Student: Which surface of the target does this antibody Fv cover?

Tutor: It covers a stretch of strands and adjoining loops on a predicted bacterial DNA-binding protein of the MmcQ/YjbR family. The structures and binding effects discussed here may be plausible, but all are computed rather than measured.

Student: The target sequence is: MIDDEVAARLRDICLGLPETEEQPFGGHTAPSFRVRGKLFVMTSEDGRSMTFKAGPGVQEALVGSQPERFFVPPYVGAKGWVGAWLTAVHDWDELDELIRDSYRLVAPRRLAALLDG

The starting Fv is: VH: EVQLVQSGAEVKKPGSSVKVSCKASGGTSKDYGNSWVRQAPGQGLEWMGVIYTRNGKINYAQKFQGRVTITADESTSTAYMELSSLRSEDTAVYYCARMFDFGGFTYIEYWGQGTLVTVSS VL: NFMLTQPHSVSESPGKTVTISCTRSSGSIDDNAVQWYQQRPGSAPTTVIYEYDERPSGVPDRFSGSIDSSSNSASLTISGLKTEDEADYYCQSEDSSLETLVFGGGTKLTVL

Here is the predicted structure of the unmutated complex.
Amino acid sequence: MIDDEVAARLRDICLGLPETEEQPFGGHTAPSFRVRGKLFVMTSEDGRSMTFKAGPGVQEALVGSQPERFFVPPYVGAKGWVGAWLTAVHDWDELDELIRDSYRLVAPRRLAALLDG
Amino acid sequence: EVQLVQSGAEVKKPGSSVKVSCKASGGTSKDYGNSWVRQAPGQGLEWMGVIYTRNGKINYAQKFQGRVTITADESTSTAYMELSSLRSEDTAVYYCARMFDFGGFTYIEYWGQGTLVTVSS
Amino acid sequence: NFMLTQPHSVSESPGKTVTISCTRSSGSIDDNAVQWYQQRPGSAPTTVIYEYDERPSGVPDRFSGSIDSSSNSASLTISGLKTEDEADYYCQSEDSSLETLVFGGGTKLTVL
């Protein structure tokens, strides 16, 4: 299960973004975060990883340069999503920016623009 | 890649029950949903219900509550849909549908070939 | 709960572009993901769009999905129409409170 402090930190970041909600569906019960119905952050059921959407070339750059921290997730990796180990030591300022970038890729342009204001 | 193969066509009398099977082969995911969707002749798609493998959760469409039972046998990779108290309006092609279910992404990824169930006197 | 409304039929010439709408009756189209399915005559459906605008592997990029919050609708757009695109198309969304799937009534696409 996801560590309570890690979950609280992820919720603080994700639910602090415009018009987001934590809404699992189907058989998934671990935290997952949506903007206007589209996922931008998901976490694994065992709590060891999170997954976010990345722009062109970013998956290859992160996984290639830091394979101990980032990985190509199953199924959604083909669509450019990136996994990050939550059990690794991470700079939460860095994760915040990666999460915000995922939001920008997924959210309507009007909402994504609010992050810059 | 997953292939879904359903049991053969059935002819049933009103008031009886039918149980359709759906056997999956291939694929590597252990977490998925098995939905059942029917289509009456000349009509659209109608969702009946789902079972999810991770936690065994089952949801039925309200229309079928009390008449439909959806089960799965993980040891044989087979899902089942049983519809009871059949009426002529239950004549339809019944599809099993494998739902991708990862991280909160949930959508029908694979469809079975369909099983025609004919209910007639 | 809500309904999804599609036009009964649309038609367009080969090489042109068609858009099929899917309008949500209550609540916001933004609240729940929209999928699109293609069903050729005599065949099982296949998934052509999931999560509003994502394509499964093997679906050509001339198929695209979008939403319009102001009309409370999702759309499937098919560019470069081919005769093989002649099919019925269904939208589908999720009712999160009931944890059920909702299908639109379907649209017959004719390629003239």

How do we refer to residues?

Tutor: Numbering runs sequentially along each chain. Binder residues carry VH or VL, and all others belong to the target.

Student: VH Tyr52, in CDR-H2, lies against Gly26 and Gly27, while VL Asp53, in CDR-L2, forms a salt bridge with Lys38. What does VH Y52G + VL D53N do?

Tutor: The modelled interaction gets weaker, so the start remains the baseline. No reliable pose emerges. Losing the ring against the glycine loop, the charge pair, or both could be responsible.

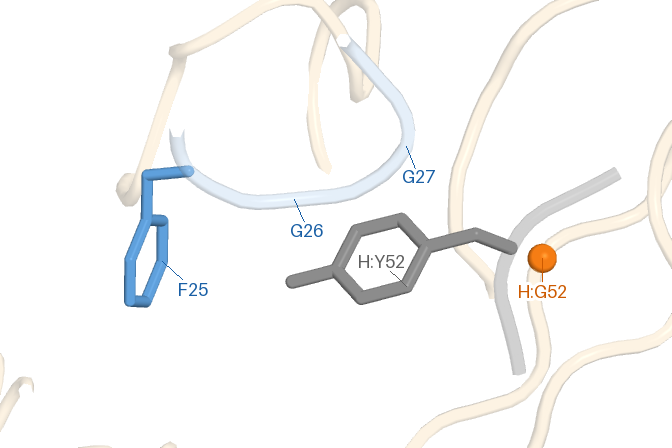
VH Y52G on the baseline pose near Gly26 and Gly27, with the old side chain gray, the new residue orange and target residues blue. The close-ups each come from a single predicted structure, whose polar contacts are dashed; only those that persist from model to model count as bonds in the text.

Student: What about VH F102Y + VL D30T? In CDR-H3, VH Phe102 contacts Met42, Pro74, Tyr75 and Val76. In CDR-L1, VL Asp30 pairs with Arg36 and has a backbone hydrogen bond to Gly37.

Tutor: This variant strengthens the modelled interaction and becomes the baseline. VH Tyr102 keeps the ring's contacts except Met42, and VL Thr30 still meets Arg36 and Gly37, without the salt bridge. These contacts don't explain the gain.

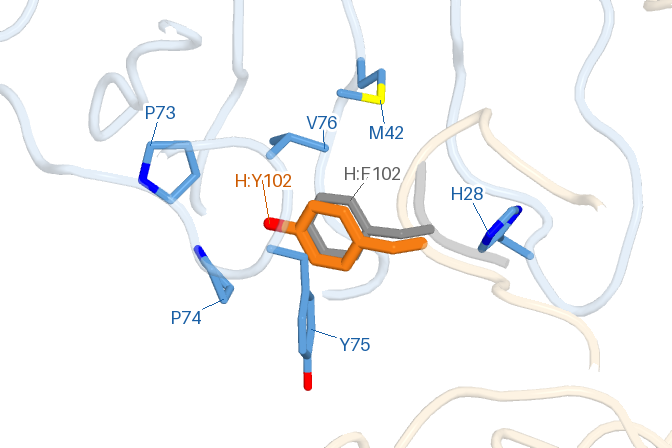
VH F102Y beside Met42, Pro74, Tyr75 and Val76.

Student: VH Y52K + VH K57L replaces the ring on the glycine loop and a lysine that hydrogen-bonds to the Gly26 backbone. How does it fare?

Tutor: Predicted binding weakens, and the baseline stays. The variant cannot be placed with confidence, but lysine lacks a flat face and leucine's side chain cannot hydrogen-bond, so the hold on that loop probably suffers.

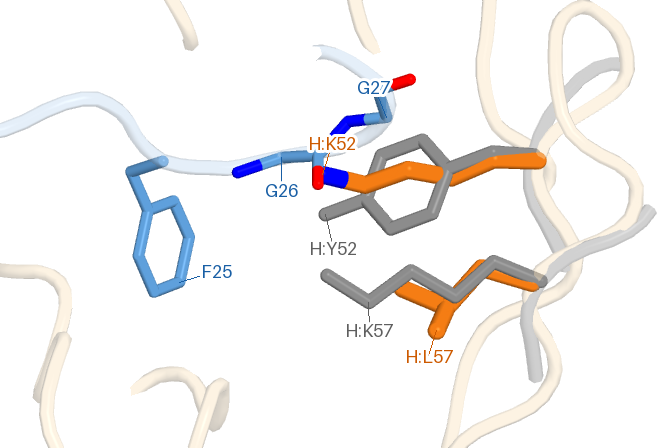
VH Y52K + VH K57L on the baseline pose near Phe25, Gly26 and Gly27.

Student: And VL Y50I + VL D95E? The framework residue VL Tyr50 hydrogen-bonds to Lys79, and VL Asp95, in CDR-L3, grazes Phe25.

Tutor: The modelled interaction is about the same, so neither mutation is kept. VL Ile50 only brushes Lys79, VL Glu95 remains marginal at Phe25, and VL Glu51 gains a backbone hydrogen bond to Lys38, perhaps offsetting the lost bond.

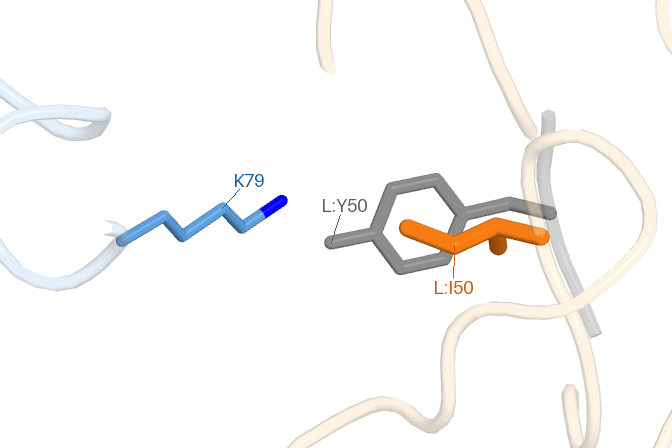
VL Y50I beside Lys79.

Student: VH Tyr102 rests on Pro74, Tyr75 and Val76, and VH Phe105 on Leu39, Met42, Val76 and Trp81. What happens with VH Y102I + VH F105Y?

Tutor: The modelled interaction gets far weaker, and the pair is dropped. There is no dependable pose to inspect. Branched isoleucine may substitute poorly for a ring, or the new hydroxyl may be unwelcome among nonpolar residues.

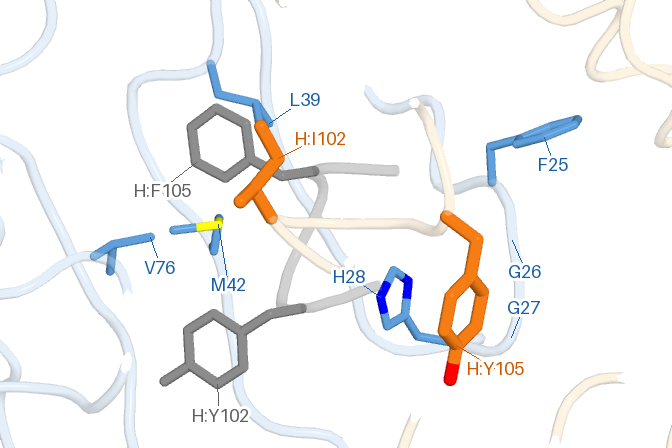
VH Y102I + VH F105Y on the baseline pose near Leu39, Met42 and Val76.

Student: VH D101N + VH Y102L changes that same tyrosine, along with the aspartate that hydrogen-bonds to the Gly27 backbone. What follows?

Tutor: A weaker modelled interaction, so the baseline stands. The pose is uncertain here too. Leucine may cover the Pro74 loop less well than a ring, and neutral asparagine may be a poorer partner for the backbone.

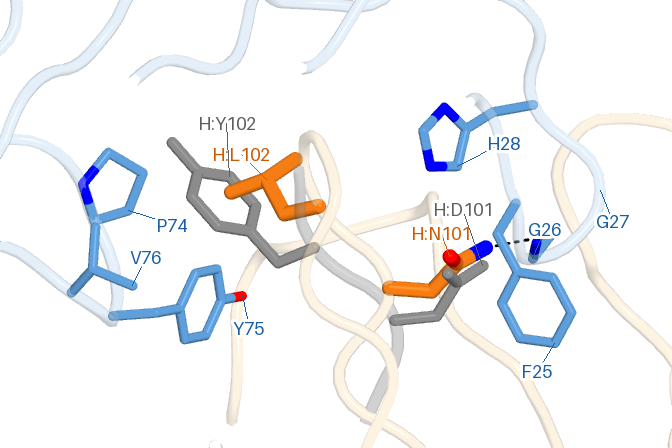
VH D101N + VH Y102L near Gly27, His28, Pro74 and Tyr75.

Student: How about VH R54K + VH Y102F? VH Arg54 leans on Glu45, and the tyrosine sits on the Pro74 loop.

Tutor: Predicted binding holds roughly level, and the baseline is unchanged. Both new residues keep those contacts, while VL Ser69 gains a hydrogen bond to Arg36. The hydroxyl at VH position 102 therefore seems to matter little.

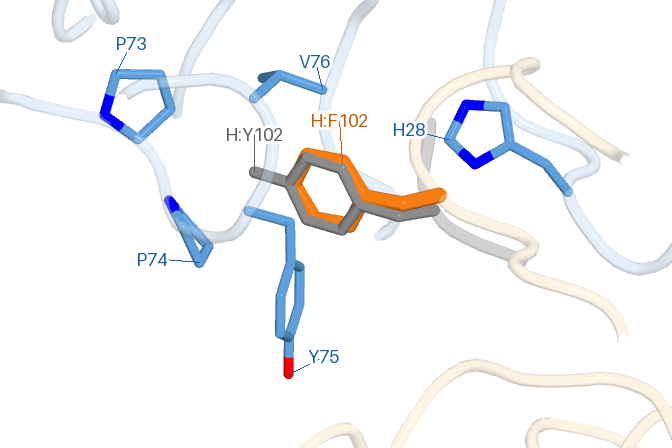
VH Y102F beside Pro74, Tyr75 and Val76.

Student: VL Asp31 sits near the like-charged Glu21 and has a backbone hydrogen bond to Gln23, which VL Ser96 also bonds to. What does VL D31Y + VL S96I bring?

Tutor: No real change in the modelled interaction, so it is set aside. VL Tyr31 keeps the backbone bond without the repulsion. VL Ile96 trades a hydrogen bond for packing against Gln23 and Phe25, while VL Leu101 loses its contact with Phe25. Gains and losses may cancel.

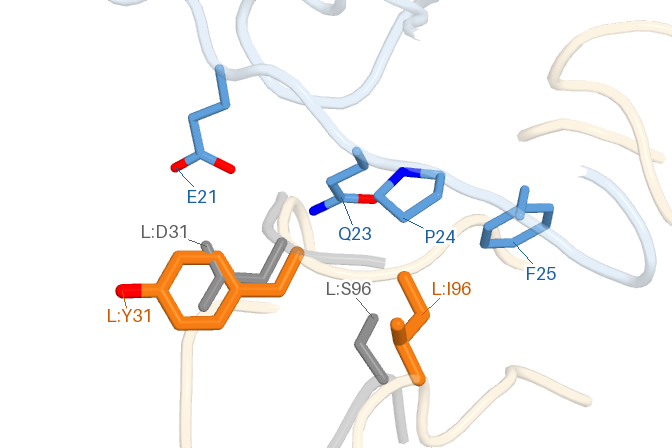
VL D31Y + VL S96I near Glu21, Gln23 and Phe25.

Student: In CDR-L3, VL Glu94 lies against Phe25, which VL Thr100 only skims. What comes of VL E94D + VL T100I?

Tutor: The modelled interaction stays much as it is, and so the baseline remains. Neither new residue touches the target steadily. VL Leu101 leaves Phe25, and VH Gly103 loses a backbone hydrogen bond to His28. Why these losses cost so little is unclear.

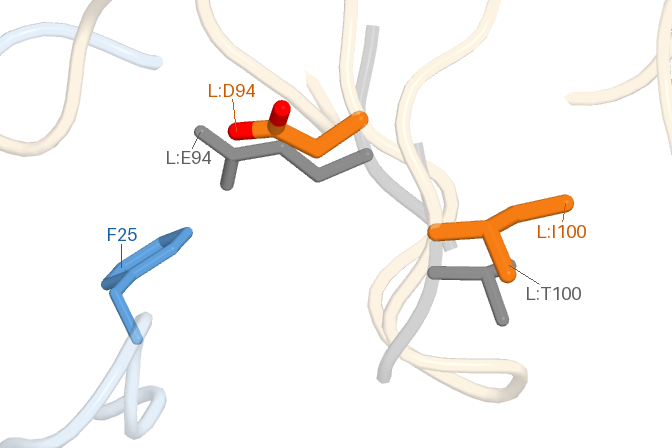
VL E94D + VL T100I near Phe25.

Student: And VH F105L + VL E94Q, replacing the ring on the Leu39 patch and that same glutamate on Phe25?

Tutor: Here the modelled interaction gets stronger, and both mutations join the baseline. VH Leu105 contacts only Leu39 in this model, and VL Gln94 stays on Phe25. Leucine may fit more easily, or a neutral amide may suit the aromatic neighbour better than a charge, but neither mutation is isolated.

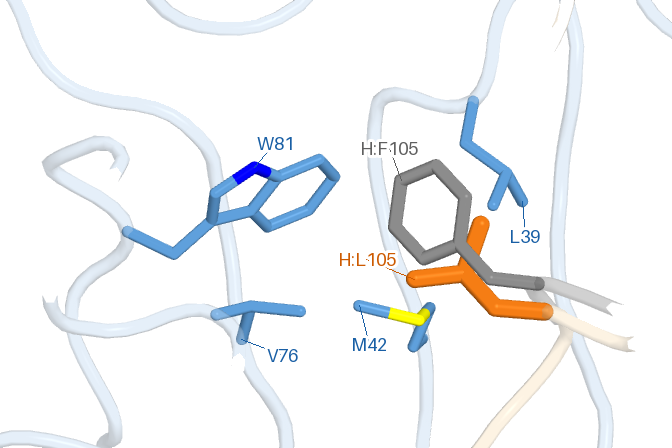
VH F105L near Leu39, Met42, Val76 and Trp81.

Student: VH Tyr52 covers Gly26 and Gly27, and VH Gly103 just reaches His28 and Met42. What about VH Y52E + VH G103R?

Tutor: Predicted binding is much weaker, and neither mutation carries forward. With no trustworthy pose, the reasons are tentative: glutamate removes the ring from the glycine loop, and arginine may be too bulky for the space glycine occupies.

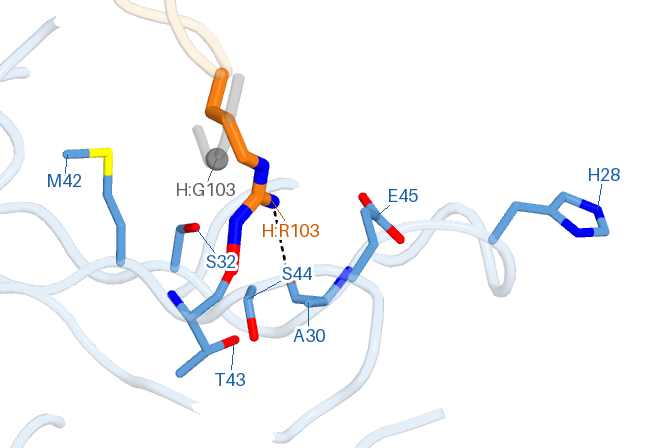
VH G103R near His28, Met42, Thr43 and Glu45.

Student: VH F100L + VL D31S alters a CDR-H3 ring that touches Tyr75 and the aspartate near Glu21. How does it compare?

Tutor: The modelled interaction gets far stronger, making this the baseline. VH Leu100 still meets Tyr75, and VL Ser31 has a backbone hydrogen bond to Gln23. Elsewhere, VH Asp31 now packs against and hydrogen-bonds to Tyr75, and VH Asp101 bonds to His28. Serine probably relieves charge repulsion, while the smaller leucine may let its neighbours settle closer. Since the variant with VL Tyr31 also removes the charge without a net gain, that relief may be only part of the explanation.

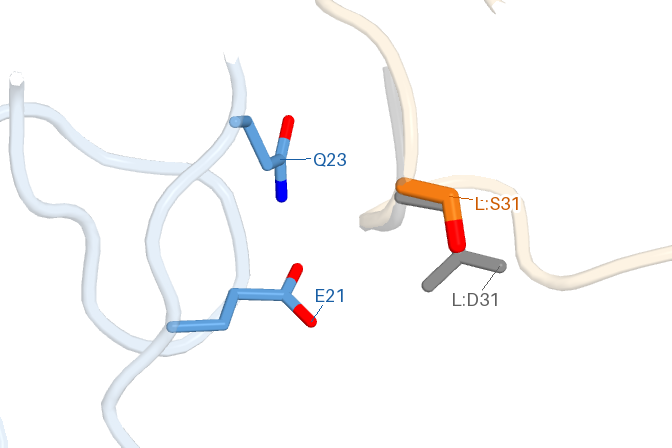
VL D31S beside Glu21 and Gln23.

Student: In this baseline, VH Tyr102 contacts Met42, Pro74 and Tyr75, and VH Gly103 lightly meets His28, Met42 and Thr43. What does VH Y102S + VH G103S do?

Tutor: It weakens the modelled interaction sharply and is dropped. VH Ser102 retains only Tyr75, while VH Ser103 presses on Met42. VH Asp31 loses Tyr75, and VH Lys57 loses its bond to Gly26. Removing the ring, adding a side chain next door, or both may unsettle the surrounding loops.

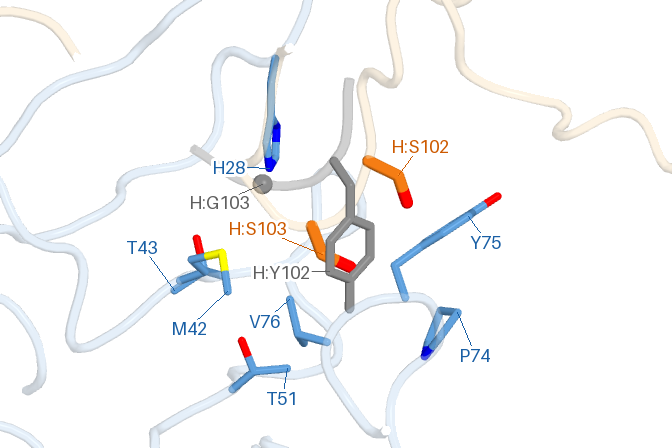
VH Y102S + VH G103S near Met42, Pro74 and Tyr75.

Student: VH Leu105 now rests on Leu39 and Met42, and VL Glu54, in CDR-L2, forms salt bridges with Lys38, Lys53 and Lys79. What about VH L105R + VL E54Q?

Tutor: The modelled interaction becomes far weaker, so the baseline holds. No convincing pose is found. Arginine would bring charge into a nonpolar patch, and glutamine would remove it from a cluster of lysines, so either could hurt.

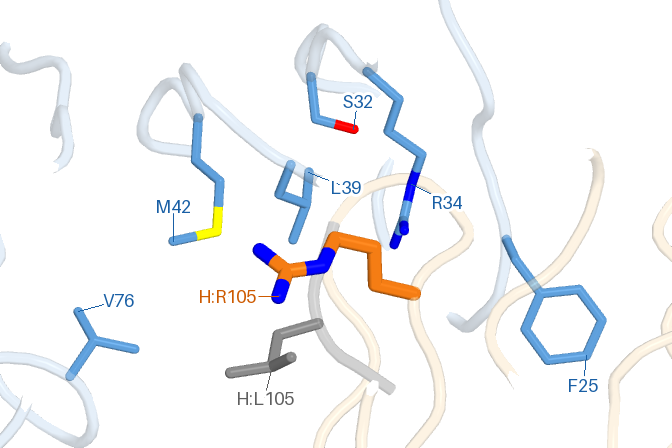
VH L105R on the baseline pose near Arg34, Leu39 and Met42.

Student: Which design ranks highest overall?

Tutor: The one carrying VH F100L + VH F102Y + VH F105L + VL D30T + VL D31S + VL E94Q. Its modelled interaction is far stronger than the start's, and its interface is predicted with confidence.

Its sequence is: VH: EVQLVQSGAEVKKPGSSVKVSCKASGGTSKDYGNSWVRQAPGQGLEWMGVIYTRNGKINYAQKFQGRVTITADESTSTAYMELSSLRSEDTAVYYCARMLDYGGLTYIEYWGQGTLVTVSS VL: NFMLTQPHSVSESPGKTVTISCTRSSGSITSNAVQWYQQRPGSAPTTVIYEYDERPSGVPDRFSGSIDSSSNSASLTISGLKTEDEADYYCQSQDSSLETLVFGGGTKLTVL

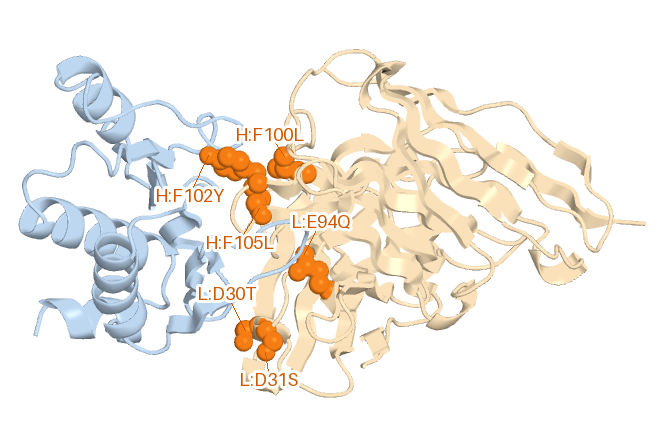
The whole final complex, with the target pale blue, the binder pale orange and side chains that differ from the start as orange spheres.

Student: What does this target want from a binder?

Tutor: Because the mutations come in pairs, preferences at single positions are inferences. In CDR-H3, the predictions favor an aromatic ring at VH 102 against Pro74 and Tyr75, leucine at VH 100 by Tyr75, and leucine at VH 105 on Leu39 and Met42, with glycine kept at VH 103. Along the glycine loop, they favor the ring of VH Tyr52 and hydrogen bonds from VH Lys57 and VH Asp101.

On the other chain, they favor acidic VL Asp53 and VL Glu54 facing the target's lysines, but neutral residues elsewhere: VL Thr30 by Arg36, small VL Ser31 near Glu21 and VL Gln94 on Phe25. They disfavor variants that remove the ring at VH 52 or VH 102, put arginine at VH 103 or VH 105, or neutralize those CDR-L2 acids.